Redesigning a minibinder for a DUF2442 domain-containing protein

The target is a DUF2442 domain-containing protein from Bacillota.

Target sequence: MEYEKIYVETLVRFPAEGGMRPVAVIWENGSRFEIDRIKFIDRAPARVSAVLPMRYTCVMGGREKYLYFEEEGLRWFVERERL

Starting binder sequence: MTPLEFLFAALEEVKRRRGRDELEVRIGRPPPDDGDPIKVRAVDIDGEPYYAVFDRRRLALFLAEDRDDPEAAKAAF

Predicted complex (target, then binder):
């Protein structure tokens, strides 16, 4: 019901044509989760953020997941349901 | 200049110094509250590491080879 913000280490490609493309998320235990593709990118509120981040709708491990980017602090985060 | 605009500009300088037109960068997670500057370690797609520390509070990028002790700067990653 409640959600928490989890900042994650992210491997990001900066291609020659400009912009950036996240390619993997590194979890706190060192596990690497590849981003197979990015379906959609928009500015969208997260449940846990008062700031309007950029939302990347990613396919990871065959599932759709949201990865968020905060421009002010150059930080990547995901949401996790708090138990 | 926003932090993101500064990061793009700094990474263009990295591309120029390394003779690369694209980079793959590990952007570490910050400390939970009021941590140290964000550390950005650039790794060339072809595997040659490039080390930089981004100080988001000062909007400054410090390259490891520009530090007094570049090996210590690299080890901070």
């Amino acid at each position: 019901m409640e959600y928490e913000k989890i900042y994650v280490e992210t491997l990001v490609r900066f291609p020659a044509e400009g912009g950036m493309r996240p390619v993997a998320v590194i979890w706190e235990n060192g596990s690497r989760f590849e981003i197979d593709r990015i379906k959609f990118i928009d500015r969208a509120p997260a449940r846990v953020s008062a700031v309007l981040p950029m939302r990347y709708t990613c396919v990871m491990g065959g599932r759709e997941k949201y990865l968020y980017f905060e421009e002010e602090g150059l930080r990547w985060f995901v949401e996790r349901e708090r138990l | 200049m926003t932090p993101l605009e500064f990061l793009f500009a700094a990474l263009e300088e990295v591309k120029r110094r390394r003779g690369r037109d694209e980079l793959e960068v590990r952007i570490g997670r910050p400390p939970p509250d009021d941590g140290d500057p964000i550390k950005v370690r650039a790794v060339d797609i072809d595997g040659e590491p490039y080390y930089a520390v981004f100080d988001r509070r000062r909007l400054a990028l410090f390259l490891a080879e520009d530090r007094d002790d570049p090996e210590a700067a690299k080890a901070a990653f």

All structures and outcomes here are computed predictions, not measurements.

Design 1. In the starting binder, L4 touches target F69, E71 and L74, R26 forms a salt bridge with target E9, and R56 hydrogen-bonds to the backbone of target G73. Do L4M, R26Y and R56L do anything to predicted binding at all?

Result: Not really, they are neutral, and the start remains the running best. Y26 loses the salt bridge but reaches target L11, I26 and R32, while M4 adds target M20 and L56 adds target L74. Hydrogen bonds to target G73, P15 and A16 disappear, so gains and losses may cancel.

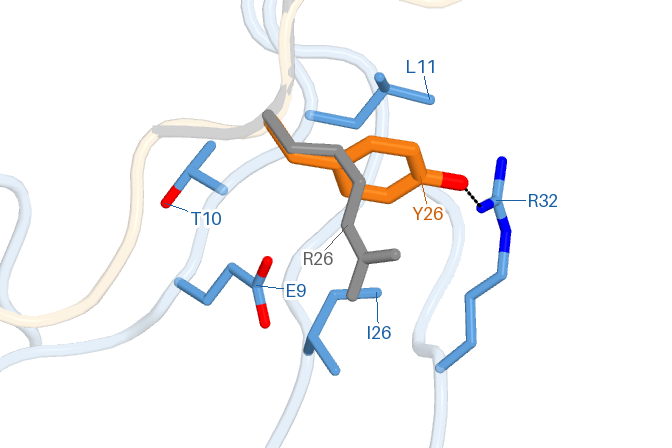
R26Y beside target E9, L11, I26 and R32, with the old side chain gray, the new one orange and target residues blue. These views use one predicted model apiece and draw its polar contacts as dashes; only those that persist from model to model count as bonds in the text.

Design 2. The binder's loop residue D21 rests against target A16, and their backbones share a hydrogen bond. How would you characterise the predicted outcome of D21V?

Result: Unchanged binding. Valine loses the packing but keeps the backbone bond, which may be the more useful contact.

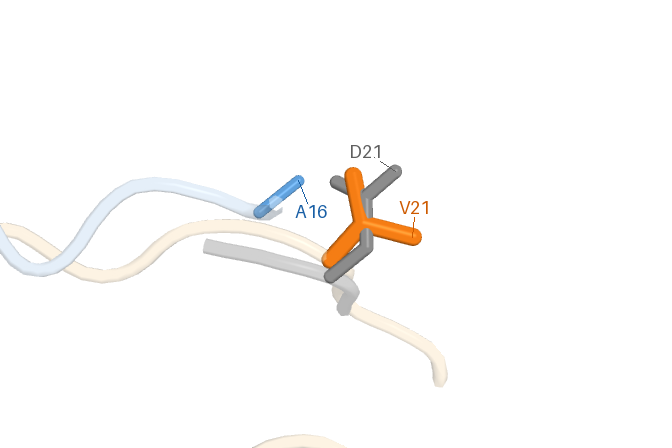
D21V beside target A16.

Design 3. Say we engineer F54L into the binder's third strand, where F54 leans on target L74. Gain, loss, or no real change in predicted binding?

Result: No real change. The smaller leucine only grazes target L74, suggesting that the ring's contact is dispensable here.

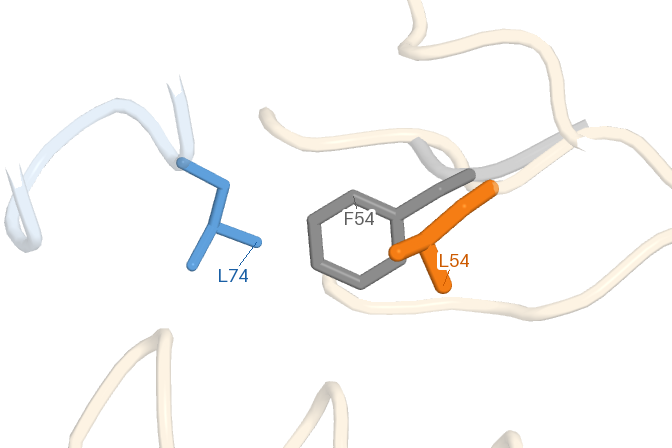
F54L beside target L74.

Design 4. Binder L4 contacts target F69, E71 and L74. On the binder's first strand, L23 and V25 pair backbone to backbone with target F14 and V12 respectively, and V25 also touches that F14. Do L4T, L23W and V25N affect predicted binding?

Result: Yes, they weaken it greatly, and no reliable bound arrangement emerges. Polar side chains at 4 and 25 may spoil hydrophobic packing, and tryptophan may crowd position 23, but their effects cannot be separated.

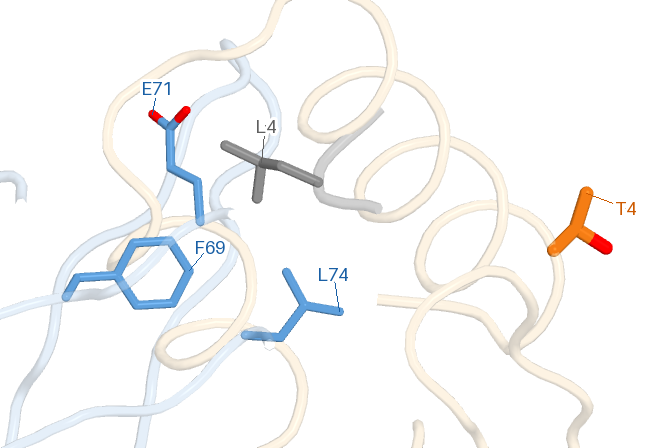
L4T, overlaid on the earlier design's pose, near target F69, E71 and L74.

Design 5. Binder K15 and D21 hydrogen-bond to the target backbone at P15 and A16 respectively, while binder E24 touches target L11 and pairs with target R13. What is the predicted outcome of K15N, D21S and E24K?

Result: Severely impaired binding. The binder cannot be placed with confidence. Lysine at 24 would put a positive charge beside target R13, a plausible penalty, though the other changes may contribute.

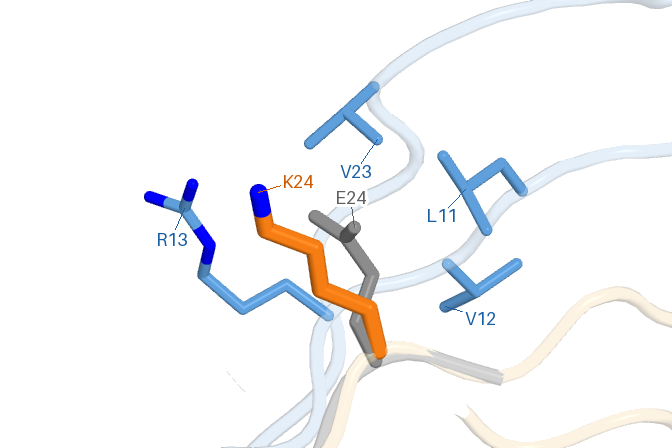
E24K near target L11, R13 and V23.

Design 6. Binder L7 touches target F14 and L74, binder E22 touches target P15, and binder R56 bonds to target G73. Say we introduce L7Q, E22L and R56P. Gain, loss, or no real change in modelled binding?

Result: A large loss, with no trustworthy placement of the binder. Glutamine may be too polar for the hydrophobic neighbours of position 7, and proline could distort the loop at 56. Neither is tested alone.

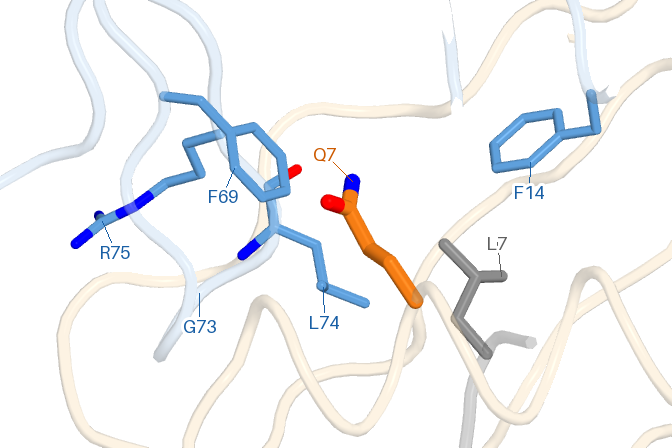
L7Q, overlaid on the earlier design's pose, near target F14, F69 and L74.

Design 7. Binder L23 meets target F14 through a backbone hydrogen bond. Does L23F alone do anything to predicted binding?

Result: Yes, it weakens it, and the binding geometry becomes uncertain. A backbone contact does not explain this sensitivity to the side chain. Perhaps the larger ring disturbs how the strand sits within the binder.

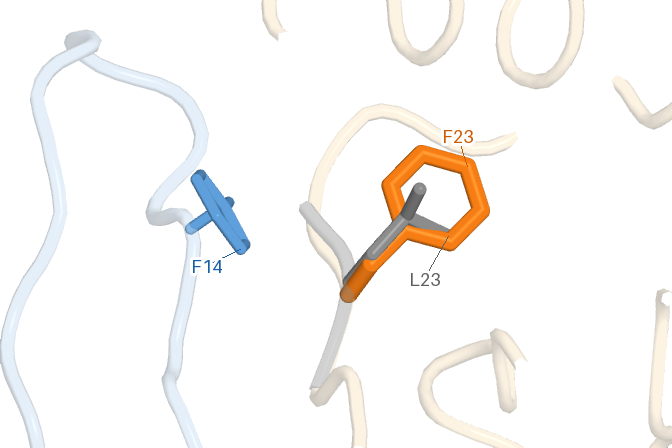
L23F beside target F14.

Design 8. Binder P3 touches target E72 and L74, and binder E22 touches target P15. Binder I27 pairs with the backbone of target T10 and nestles against target V12 and W76. How would you characterise the predicted outcome of P3R, E22I and I27S?

Result: Greatly impaired binding, without a dependable model of the complex. Small, polar serine probably cannot replace isoleucine's hydrophobic packing, although any of the changes could be responsible.

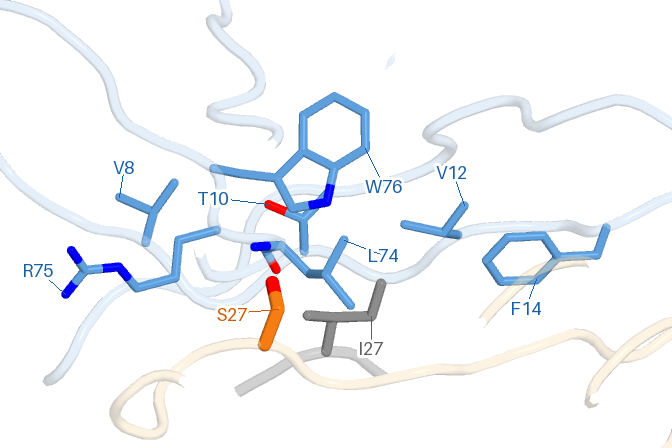
I27S near target T10, V12 and W76.

Design 9. Say we engineer R26K into the binder, replacing the arginine that pairs with target E9. Gain, loss, or no real change in predicted binding?

Result: No real change. Lysine keeps both the packing and the salt bridge with target E9, so either positive side chain seems to serve.

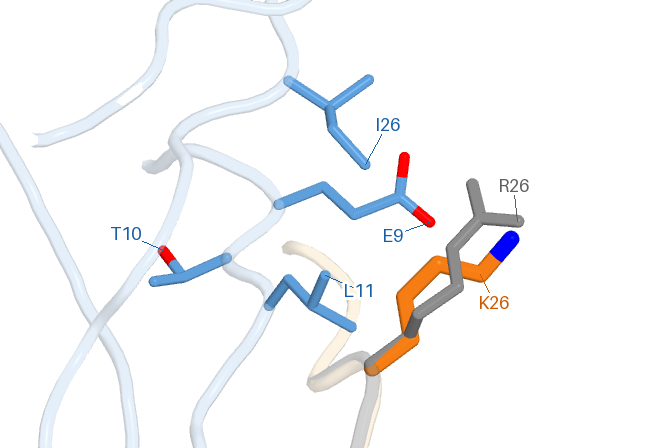
R26K near target E9, L11 and I26.

Design 10. Binder L7 lies against target F14 and L74, binder E22 against target P15, and binder R29 against target Y7, V8 and E28. Do L7Y, E22F and R29W affect computed binding at all?

Result: Yes, they weaken it sharply, leaving the binder's position unresolved. The aromatic rings may be too bulky for these sites, and R29W removes a positive charge near target E28. No single change can be blamed.

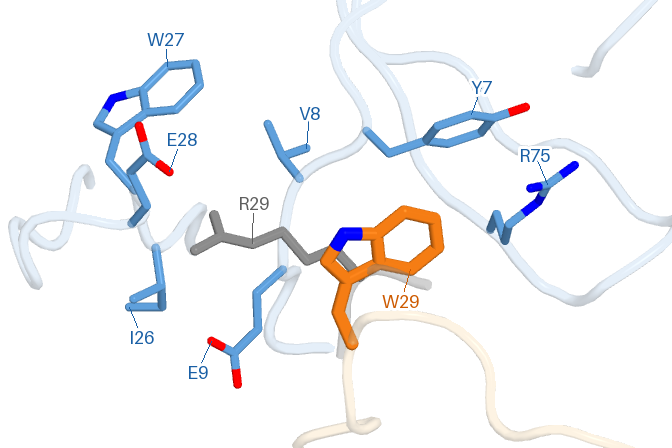
R29W near target Y7, V8 and E28.

Design 11. Binder L7 contacts target F14 and L74, binder E24 forms a salt bridge with target R13, and binder I38, in a loop, touches target G73 and L74. What is the predicted outcome of L7K, E24K and I38V?

Result: Severely impaired binding, and no convincing complex to inspect. Lysine at 7 would bring charge into a hydrophobic patch, and lysine at 24 would face a like charge. Either or both could account for the loss.

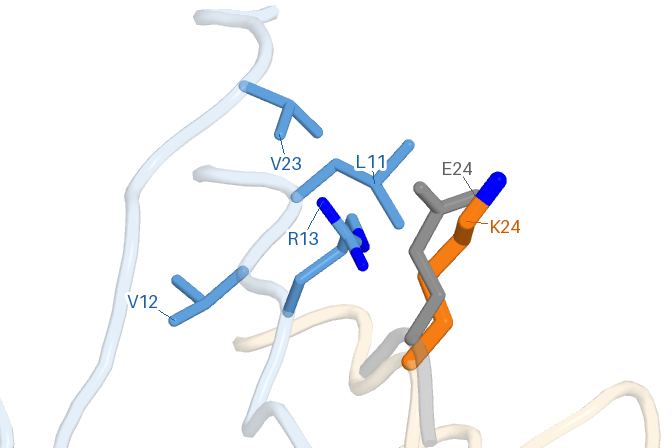
E24K beside target L11, V12 and R13.

Design 12. Binder P3 touches target E72 and L74, while binder D21 and R56 hydrogen-bond to target A16 and G73 respectively. Say we make P3Y, D21Y and R56K. Gain, loss, or no real change in expected binding?

Result: A loss. Y3 keeps the same neighbours and Y21 keeps the backbone bond, though not the packing. K56 loses its hydrogen bond and sits close to the positive target R75, so repulsion may be part of the cost.

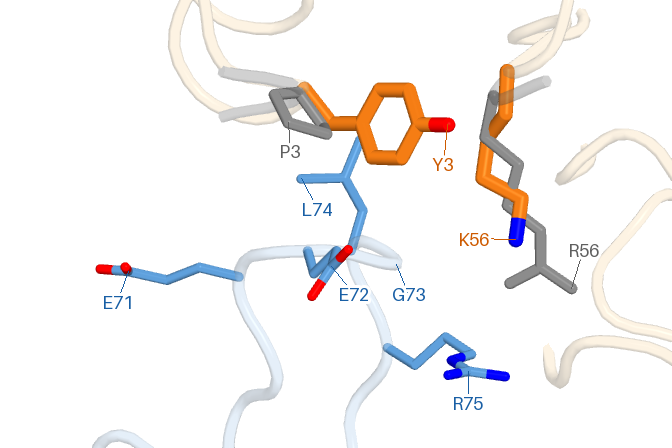
P3Y and R56K near target E72, G73, L74 and R75.

Design 13. Binder R26 lies against target E9 and pairs with its charge. Does R26F do anything to predicted binding?

Result: Not really, it is neutral. The ring spreads across target E9, L11 and I26, and binder K15 gains contact with target F14. Added packing plausibly makes up for the missing salt bridge.

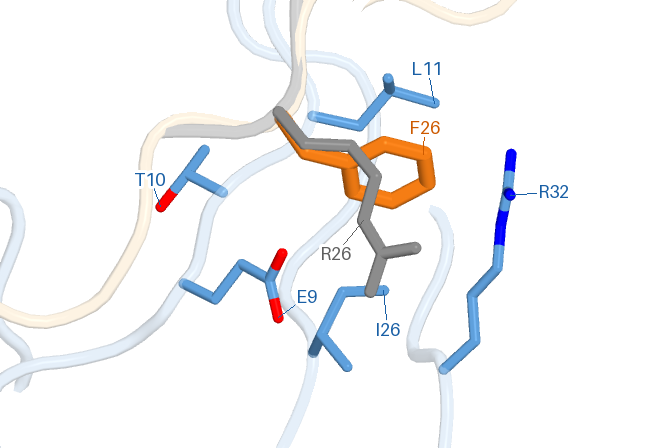
R26F near target E9, L11, I26 and R32.

Design 14. L4, on the binder's first helix, sits against target F69, E71 and L74. How would you characterise the predicted outcome of L4F?

Result: Unchanged binding, so the start is still the running best. F4 keeps those neighbours and adds target M20, and binder D34 gains a salt bridge with target R75. There appears to be room for a ring, but the extra contacts bring no clear benefit.

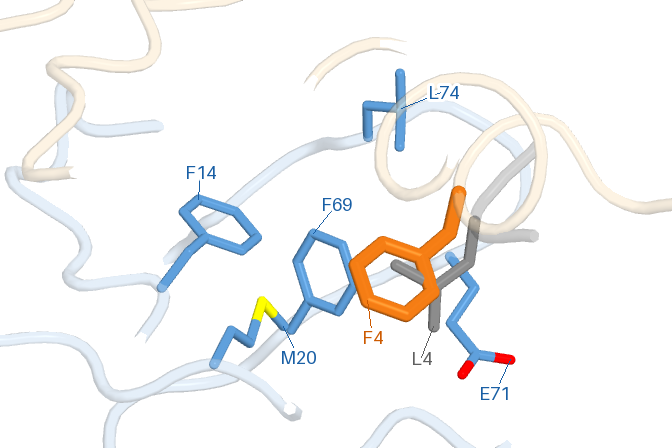
L4F among target M20, F69, E71 and L74.

Design 15. Binder L11 touches target F14, binder D21 bonds to the backbone of target A16, and binder G28 just brushes target E9. Say we engineer in L11I, D21P and G28K. Gain, loss, or no real change in predicted binding?

Result: A gain, and all three changes enter the running best. I11 still meets target F14, now joined by binder K15. P21 only skims target F14, P15 and A16, and K28 hardly reaches target E9. These contacts explain little. Proline may stiffen its loop and lysine may be attracted to target E9, but no change is isolated.

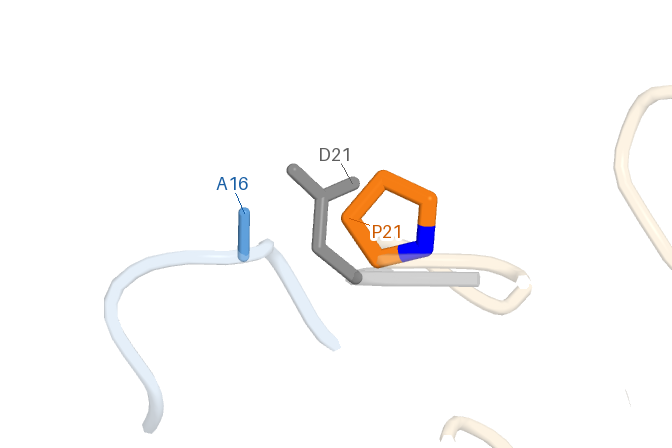
D21P next to target A16.

Design 16. In the new running best, A52 lies on the third strand and makes no lasting contact with the target. Does A52L do anything to predicted binding at all?

Result: Yes, it strengthens it greatly, and A52L is carried forward. L52 itself only grazes target L74. Elsewhere, binder R41 gains a hydrogen bond to the backbone of target G73, binder P21 gains one to target A16, and binder K28 settles against target E9, while binder I38 leaves target G73. The larger side chain may fill space within the binder and help seat its binding face.

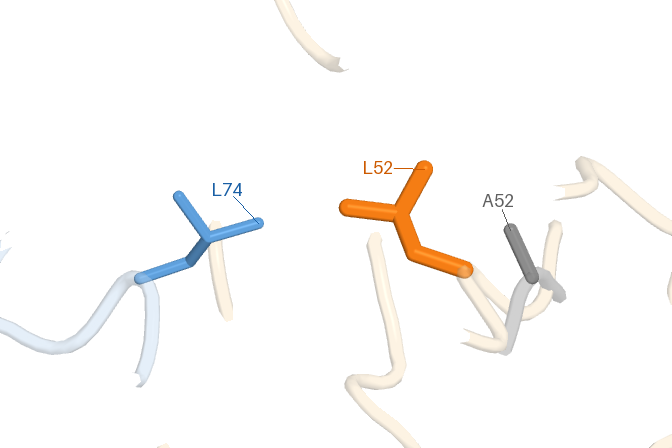
A52L beside target L74, with the old binder overlaid on the new pose.

Design 17. Binder R26 now touches target L11 and pairs with target E9, close to the like-charged target R32. Binder D34 and F62 have no steady target partners. What is the predicted outcome of R26Q, D34E and F62Y?

Result: Greatly impaired binding. Q26 touches only target I26, binder R41 loses its bonds to target G73 and L74, and binder R56 comes near the positive target R75. Glutamine offers neither a charge nor a ring's broad packing, which may matter, but the other changes could also act indirectly.

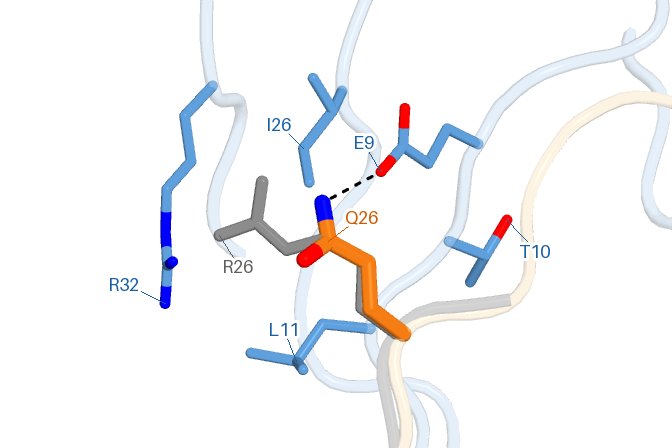
R26Q near target E9, L11, I26 and R32.

Design 18. Binder L7 touches target F14 and L74, binder R26 pairs with target E9, and binder F54 rests on target G73 and L74. Say we introduce L7I, R26H and F54K. Gain, loss, or no real change in modelled binding?

Result: A large loss. I7 leaves target F14 and scarcely reaches target L74. H26 touches target L11 and hydrogen-bonds to target E9, while K54 touches target L74 and bonds to the backbone of target E72. The new polar contacts apparently fail to offset the lost packing and salt bridge.

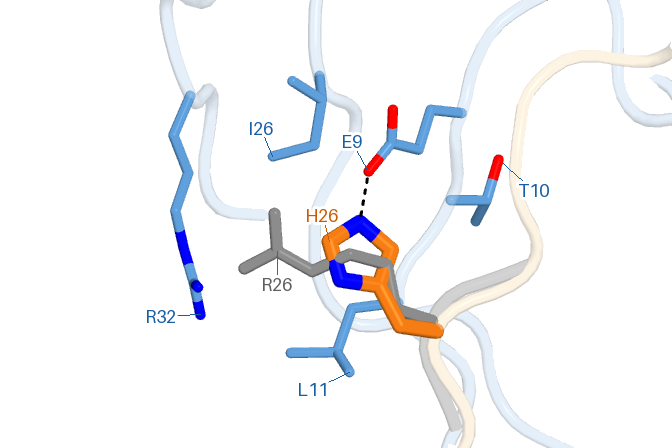
R26H near target E9, L11 and R32.

Design 19. In the running best, K28 lies against target E9 and forms a salt bridge with it. Does K28F affect predicted binding?

Result: Yes, it weakens it greatly. F28 still touches target E9 but cannot pair with its charge. Binder R29 also loses contact with that glutamate, and binder R41 loses its bond to target G73. This single change suggests that packing cannot replace lysine's charge here, as it seemed to for the arginine at 26.

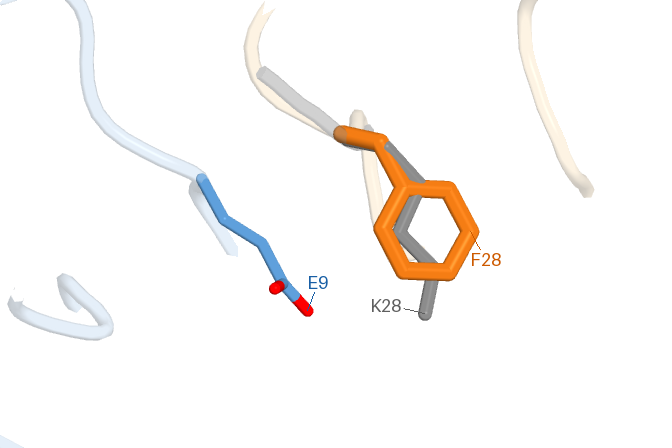
K28F beside target E9.

The best design overall is design 16, which carries L11I, D21P, G28K and A52L. It is predicted to bind far better than the start, with a confidently modelled interface.

Its sequence: MTPLEFLFAAIEEVKRRRGRPELEVRIKRPPPDDGDPIKVRAVDIDGEPYYLVFDRRRLALFLAEDRDDPEAAKAAF

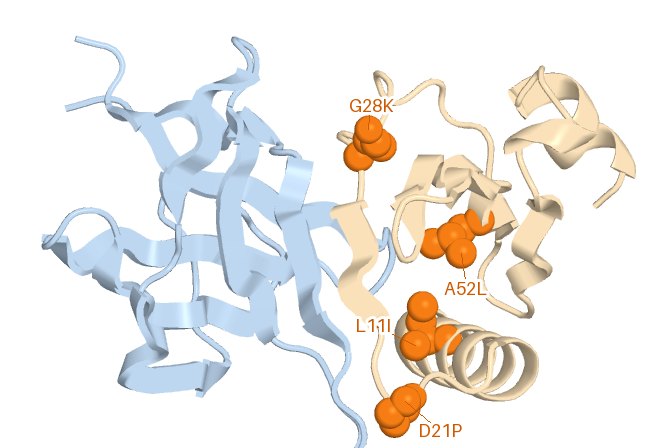
The whole final complex, with the target pale blue, the binder pale orange and side chains that differ from the start as orange spheres.

The predictions favor a binder that pairs a strand with the target's backbone and covers the neighbouring hydrophobic surface with a helix. Binder L23, V25 and I27 bond to target F14, V12 and T10 respectively, with P21 extending the pairing to target A16. On the helix, L7, F8 and I11 gather around target F14, while P3 and L7 cover target L74. Leucine is favored at 7 and 23, and hydrophobic side chains at 4, 25 and 27, although the evidence for 7, 25 and 27 comes only from combined changes. The clearest single gain comes from leucine at 52, which hardly touches the target.

Near target E9, the predictions favor lysine at binder position 28. Position 26 is more permissive, at least in the starting design, accepting either a positive charge or an aromatic ring. They disfavor phenylalanine at 23 or 28 and, less certainly, polar side chains at the hydrophobic positions, lysine at 24 facing target R13, and changes that cost binder R41 its hydrogen bonds to the target backbone at G73 and L74.